The target is an ArnR1-like winged helix-turn-helix domain-containing protein from Candidatus Thermoplasmatota.

Target sequence: MARRYRTKVTLYYEILRSVRDRGAAQPTRIMYDVNLPYSKLKEMLEEMVSKGLLAERREGKSVEYSITEEGLRLLVKLEDVLRSLRRLGLQV

Starting antibody Fv, numbered sequentially along each chain: VH: EVQLVESGGGLVQPGGSLRLSCAASGYTFDFYSMNWVRQAPGKGLEWVGRIIAGYGLRQYSGKFKGRFTISADTSKNTAYLQMNSLRAEDTAVYYCARGLELLSSVLAVWGQGTLVTVSS VL: DIQMTQSPSSLSASVGDRVTITCRSSQSLTRYKGIINLEWYQQKPGKAPKLLIYKASNLHSGVPSRFSGSGSGTDFTLTISSLQPEDFATYYCFQSYFPPGTFGQGTKVEIK

Folding the sequences together gives this model.
Amino acid sequence: MARRYRTKVTLYYEILRSVRDRGAAQPTRIMYDVNLPYSKLKEMLEEMVSKGLLAERREGKSVEYSITEEGLRLLVKLEDVLRSLRRLGLQV
Amino acid sequence: EVQLVESGGGLVQPGGSLRLSCAASGYTFDFYSMNWVRQAPGKGLEWVGRIIAGYGLRQYSGKFKGRFTISADTSKNTAYLQMNSLRAEDTAVYYCARGLELLSSVLAVWGQGTLVTVSS
Amino acid sequence: DIQMTQSPSSLSASVGDRVTITCRSSQSLTRYKGIINLEWYQQKPGKAPKLLIYKASNLHSGVPSRFSGSGSGTDFTLTISSLQPEDFATYYCFQSYFPPGTFGQGTKVEIK
Repeated sequence: MARRYRTKVTLYYEILRSVRDRGAAQPTRIMYDVNLPYSKLKEMLEEMVSKGLLAERREGKSVEYSITEEGLRLLVKLEDVLRSLRRLGLQV
Repeated sequence: EVQLVESGGGLVQPGGSLRLSCAASGYTFDFYSMNWVRQAPGKGLEWVGRIIAGYGLRQYSGKFKGRFTISADTSKNTAYLQMNSLRAEDTAVYYCARGLELLSSVLAVWGQGTLVTVSS
Repeated sequence: DIQMTQSPSSLSASVGDRVTITCRSSQSLTRYKGIINLEWYQQKPGKAPKLLIYKASNLHSGVPSRFSGSGSGTDFTLTISSLQPEDFATYYCFQSYFPPGTFGQGTKVEIK
């Protein structure tokens, strides 16, 4: 079943949650959790690193992502806000 | 006053298991990072992993290959380190250490340590 | 894992000496907005480590002002401006930038 289009905010939430739940994660694991094409996911991960929400570590050709303090703060706020908006029937 | 007290160390045979406890007091446990750090006799410090219980975060050093698990009981303000398949090289003093402030990875408050000896 | 290399491994010094310890990381520890996830810890024999410096240059509460930290990117320095008898200890740098957190091998400061 194709998902409804998700806002960028919802995608940020899902990515942060995936990385938090895994402790640190490679893109293939995040792809599985968030159900995004690799090219789109890579673009968003790079953006989130540039915004300080994730940290990255490169080992050879592989890369891992970890959630930062800033990312954790945003994740918790998003969990609360998104839950409230969905109860109101708002598309996010 | 913030206090951390480790317990549960002792002598254990190779292949055995041991659970260490870190009892915390003097602060709101759930949103601070709680870390485990070990030090083999005469050696340097080595980070084992951490938990931030209220945020669902668990992170581990890959060195231990899933043999060690960190958990917490927030109702008791206690973190745990479950160590399985112990080896002689796991002999060390194990410290718990709390983050400087909410979510911080900076190891500001330390317990006294508890000694684990893995020997036949 | 991010490698942390301290220099020297040990040193001998007299009370009143200026002491400099360096730490090099295998990758930059600088994050968004210039935040540096590098700390210095002091450990005396038989005791738990004690935090001295965080964010490379911030002095932790209660730490004497003779301690200072500097550096950015991959190169960091702990300086003790005038060594006191209570400063003979082992010093560790630590990166908290990316898990697993990693310590340097330590620098033992001994009395001459």

All structures and binding changes here come from a computational model of the interface, and none is measured.

The first candidate is VH Y55->F/L103->V, and its predicted binding underperforms the incumbent, the best design so far, which for now is the starting Fv. In CDR-H2, F55 keeps the tyrosine's backbone hydrogen bond to target R20 and its packing against target L72 and V76. In CDR-H3, leucine lies against target E69, L72 and R73, while the shorter valine reaches only E69. Next door, VH L102 gains a backbone hydrogen bond to R73. With two mutations at once, the decline can't be assigned to either.

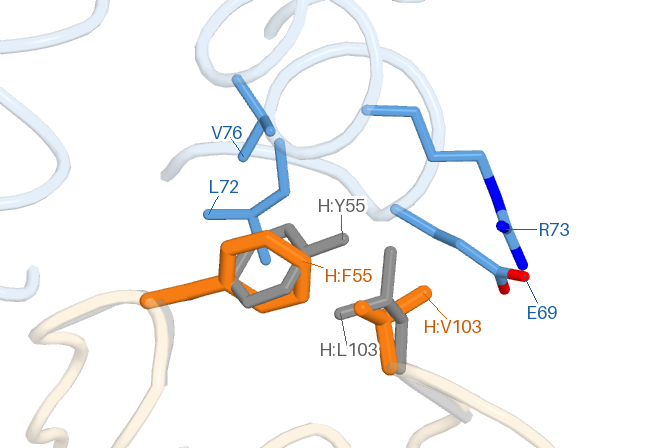
VH Y55->F/L103->V beside target E69, L72, R73 and V76, with old side chains in gray, new ones in orange and target residues in blue. Dashes in these pictures mark polar contacts in a single prediction; the text counts only contacts that most of the models share.

Next comes VH A108->D, and the predicted consequence is weaker binding. This CDR-H3 position makes no lasting contact with the target as either alanine or aspartate. Elsewhere, VL R31 loses its salt bridge to target E70. The new charge may disturb the neighboring loops, but no direct contact explains the result.

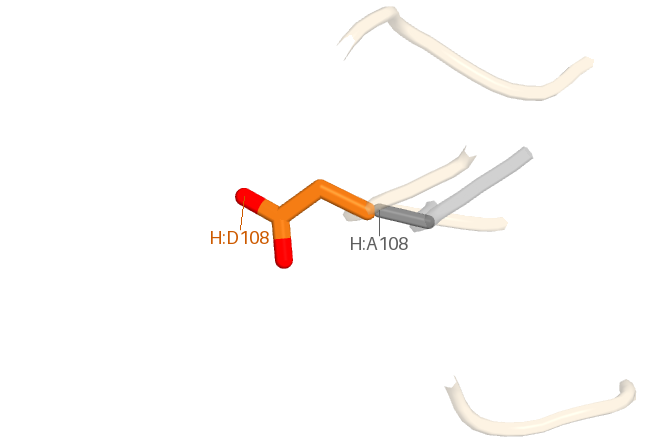
VH A108->D, with no target residue near enough to draw.

VH Y55->F on its own is computed to be unfavorable for binding. Removing the hydroxyl preserves the backbone hydrogen bond to target R20 and the contact with V76, but this time the ring no longer rests on L72. VH L102 again bonds to target R73. One like-charge pairing appears, VH E101 near target E69, and another disappears, VL D1 near target E59. Tyrosine is preferred in this setting, though these scattered changes offer no single cause.

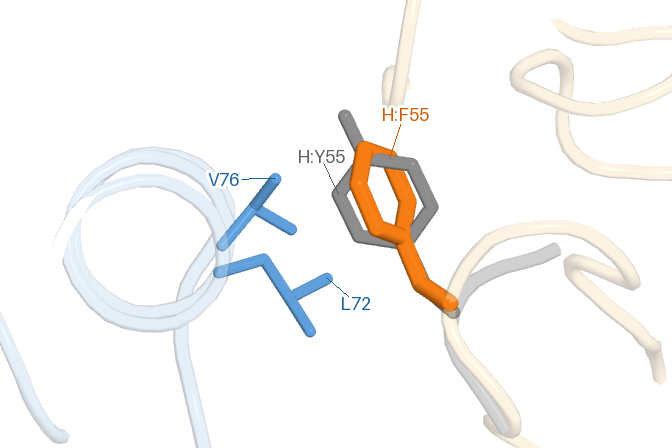
VH Y55->F with target L72 and V76.

The double mutation VH L103->V/VL I35->W reduces predicted affinity. Valine keeps the contacts with target E69 and R73 but gives up L72. In CDR-L1, I35 only grazes target E70, and the larger tryptophan finds no consistent partner. VH L102 bonds to target R73, VL Q27 bonds to the backbone of target E56, and VL F98 reaches target A24. Added contacts evidently don't guarantee a better design, and either mutation could be responsible.

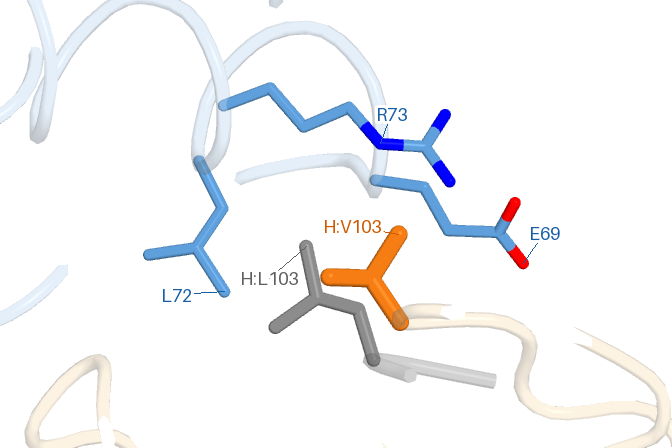
VH L103->V with target E69, L72 and R73.

The VH L57->K variant's predicted binding falls far short of the incumbent's. The CDR-H2 leucine rests against target R20, and with lysine the model can't place the antibody with any confidence. An arginine's hydrocarbon stem makes a reasonable surface for leucine, whereas lysine brings a second positive charge. Repulsion is a plausible explanation, though there is no reliable structure to check it against.

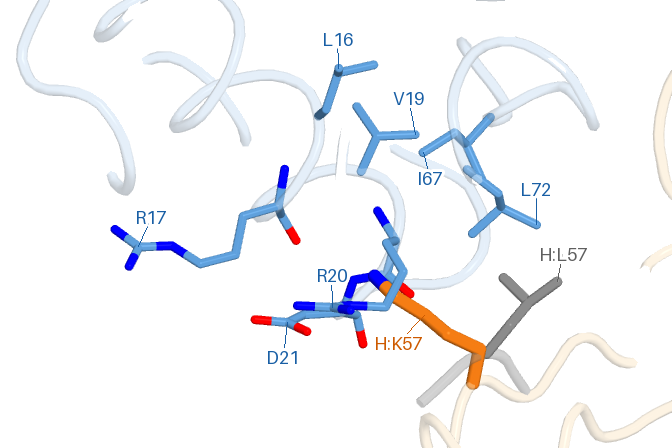
VH L57->K laid onto the earlier design's pose, with target L16, R17, V19, R20, D21, I67 and L72.

For VH R58->P/VL P100->I, the modelled consequence is much weaker binding. Both original residues are peripheral: VH R58 brushes target G23, and VL P100 brushes target R57. The variant has no dependable binding pose. Proline restricts the backbone, so adding one in CDR-H2 and removing one from CDR-L3 could reshape either loop, but this candidate can't tell us which matters.

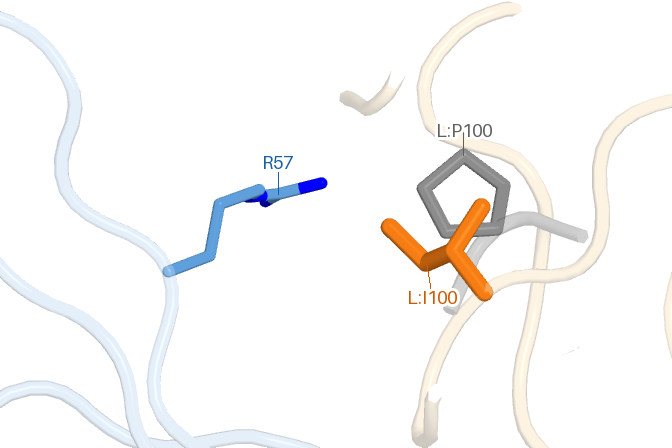
VL P100->I laid onto the earlier design's pose, with target R57.

VL F98->E is predicted to be unfavorable. The CDR-L3 phenylalanine spreads across the target's strands, contacting A55, E56, R57, E64, Y65 and S66. Glutamate retains only A55, and the antibody shifts. VH Q59 leaves target G23 and S66 and instead forms a hydrogen bond to the backbone of I67. A broad, flat ring seems to suit this surface better than a flexible charged side chain.

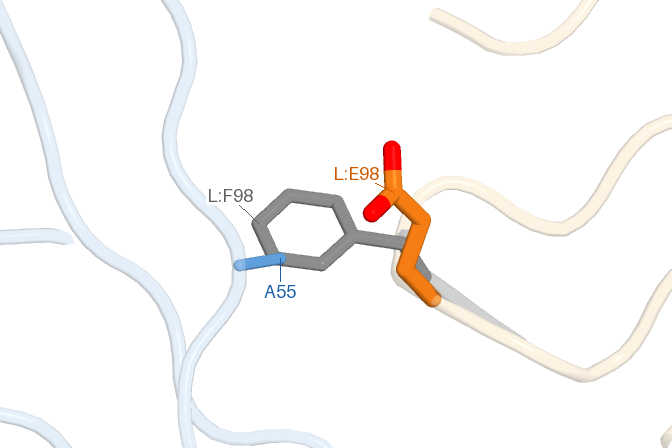
VL F98->E with target A55, the old binder laid onto the new pose.

The VH L57->K/VL R31->K combination sharply reduces predicted affinity. In the incumbent, L57 sits against target R20 and R31, in CDR-L1, forms a salt bridge with target E70. The variant again gives no trustworthy pose. Since L57->K does this alone, we learn little about lysine at VL 31, except that it doesn't rescue the design.

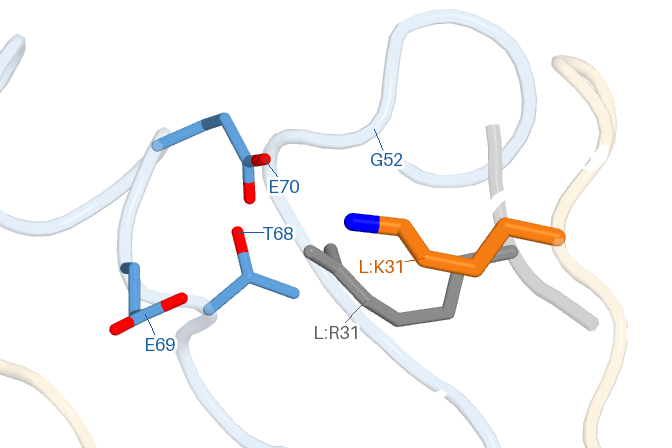
VL R31->K laid onto the earlier design's pose, with target G52, T68, E69 and E70.

The VL F98->V variant's computed binding underperforms the incumbent. In place of the ring's broad coverage, valine makes only glancing contact with target A55. VH Q59 again trades target G23 and S66 for the backbone of I67. Because both a charged and a small hydrophobic replacement do worse, the ring's size and shape probably matter, beyond its being nonpolar.

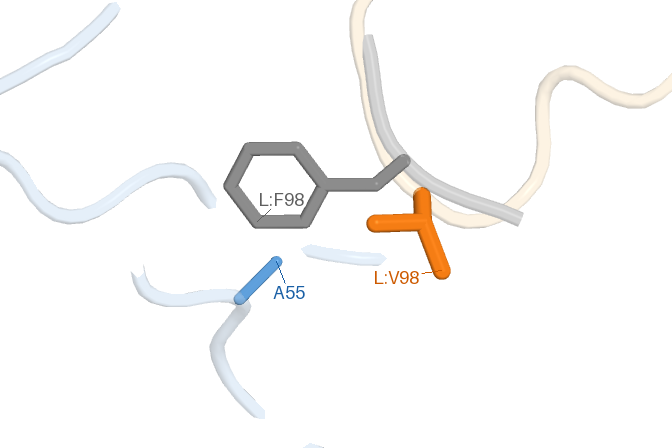
VL F98->V with target A55, the old binder laid onto the new pose.

The predicted consequence of VL Y32->G/K33->N is stronger binding, and this becomes the incumbent. In CDR-L1, Y32 lies against target S50, K51 and G52, where a helix runs into a loop. Glycine only skims V49, S50 and G52, but N33 now settles against G52, where lysine had no stable contact. A small neutral residue may fit more easily than lysine so close to target K51, although the two mutations can't be separated here. The gain comes despite VH Q59 losing its hydrogen bond to target S66 and VH E101 approaching the like-charged target E69.

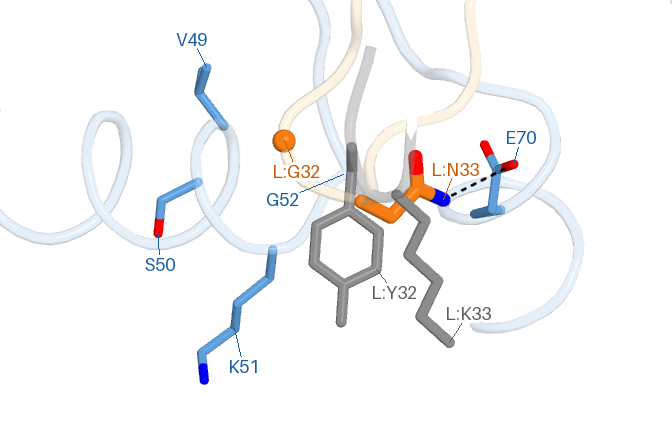
VL Y32->G/K33->N with target V49, S50, K51, G52 and E70.

VL N37->A has essentially no predicted effect, so it isn't kept. Neither side chain at this CDR-L1 position engages the target steadily. VH S105 gains a backbone hydrogen bond to target E69, and VH E101 is no longer close to that glutamate. Both changes look helpful, yet they yield no clear benefit.

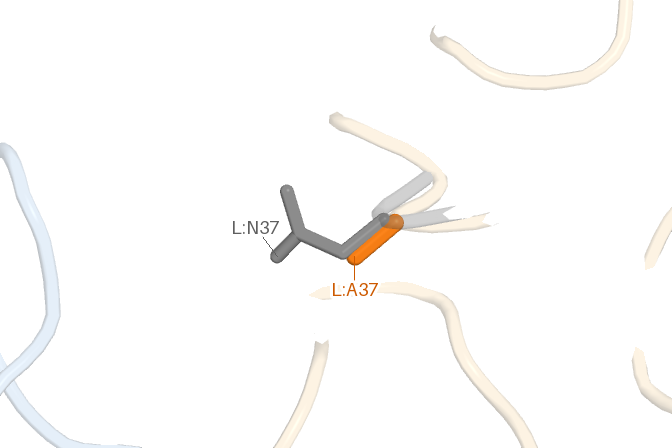
VL N37->A, with no target residue near enough to draw.

The VH L102->P mutation enhances predicted affinity and is carried forward. In the incumbent, this CDR-H3 leucine makes a backbone hydrogen bond to target R73, which proline only brushes. Meanwhile, VL R31 gains contact with target A55, and the like-charge pairing of VH E101 with target E69 disappears. Relief of that pairing is unlikely to be the whole story, since the previous candidate has it too. Proline may hold the loop in a shape that suits the interface.

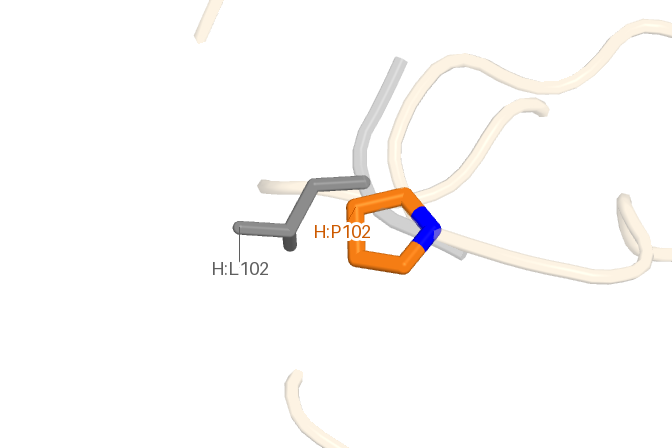
VH L102->P, with no target residue near enough to draw.

The VL G32->Y variant's predicted binding parallels the incumbent's, so glycine stays. The restored tyrosine leans on target K51 and G52, replacing glycine's faint contacts. VL Q27 gains contact with target R57, while VL R31 loses target A55 and T68. Position 32 thus tolerates very different sizes. This hints that K33->N drove the earlier gain, though the background now also includes VH P102.

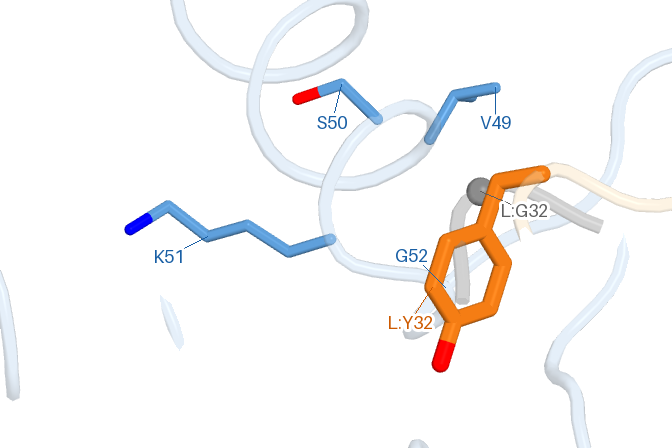
VL G32->Y with target V49, S50, K51 and G52.

With VH Y55->F/R58->K, the modelled consequence is preserved binding, and the incumbent stays. F55 keeps the backbone hydrogen bond to target R20 and the contact with V76, but loses L72. K58 grazes target G23 just as arginine does. Y55->F alone was predicted to hurt the starting design, so either the lysine compensates or the updated background is more forgiving.

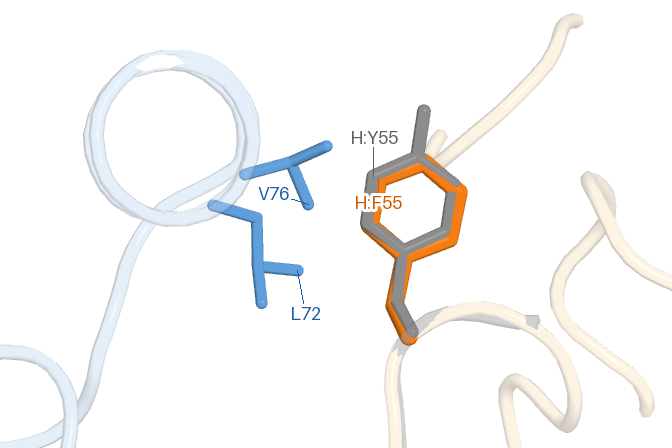
VH Y55->F with target L72 and V76.

VH L103->G/VL T30->I is predicted to be favorable and becomes the incumbent. Glycine gives up the leucine's packing against target E69, L72 and R73, leaving a faint touch on E69. VL 30, in CDR-L1, has no regular target contact before or after. The contacts don't explain the gain, and neither mutation is tested alone. Glycine may let CDR-H3 relax beside P102, or isoleucine may support CDR-L1. Either way, lost packing at VH 103 isn't enough to explain the earlier valine results.

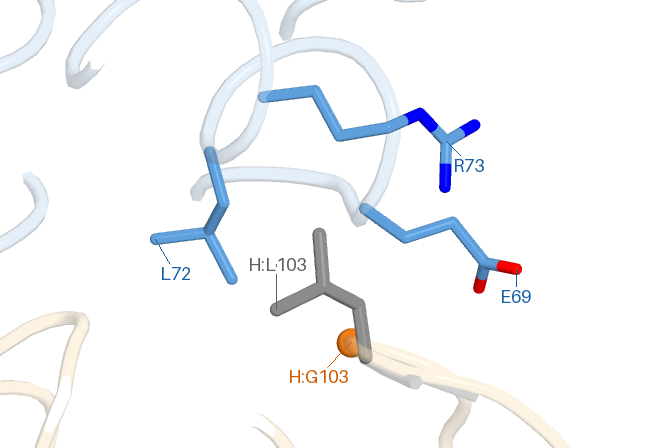
VH L103->G with target E69, L72 and R73.

That design is the best overall, with a confidently modelled interface and far stronger predicted binding than the start. It carries VH L102->P/L103->G and VL T30->I/Y32->G/K33->N.

Final sequence: VH: EVQLVESGGGLVQPGGSLRLSCAASGYTFDFYSMNWVRQAPGKGLEWVGRIIAGYGLRQYSGKFKGRFTISADTSKNTAYLQMNSLRAEDTAVYYCARGLEPGSSVLAVWGQGTLVTVSS VL: DIQMTQSPSSLSASVGDRVTITCRSSQSLIRGNGIINLEWYQQKPGKAPKLLIYKASNLHSGVPSRFSGSGSGTDFTLTISSLQPEDFATYYCFQSYFPPGTFGQGTKVEIK

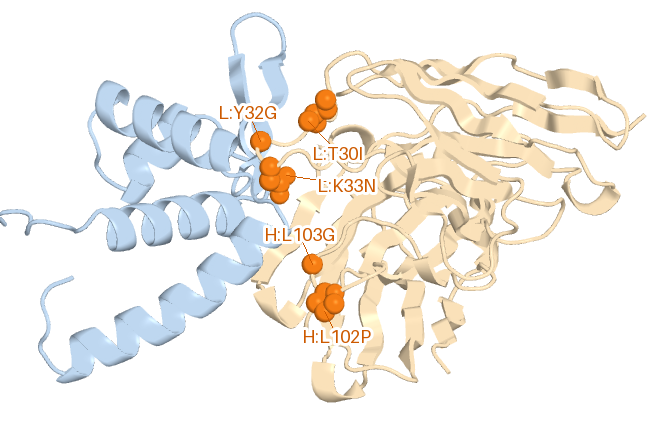
The final complex, with the target in pale blue, the binder in pale orange and side chains that differ from the start as orange spheres.

The predictions favor a large aromatic ring at VL 98, covering target A24 and the strands at A55 to R57 and E64 to S66. Around it, VL Y97 contacts target A55, and VL P99 makes a backbone hydrogen bond to R57 and rests on S66. VL D1 forms a salt bridge with target R57, VL I2 lies against the same arginine, and VL Q27 bonds to the backbone of E56, though these supporting residues are never varied. On the heavy chain, the predictions favor uncharged leucine at VH 57 against target R20 and tyrosine at VH 55 over target L72 and V76, with VH Q59 bonding to the backbone of G23.

At the edges, they favor proline at VH 102 and, as part of paired mutations, glycine at VH 103, isoleucine at VL 30 and a small neutral asparagine at VL 33 against target G52. VL 32 can be small or large. VL R31 ends up against target A55 and T68, so its original salt bridge appears dispensable. The predictions argue against lysine at VH 57, glutamate or valine at VL 98, aspartate at VH 108, and the combination of adding proline at VH 58 while removing it from VL 100.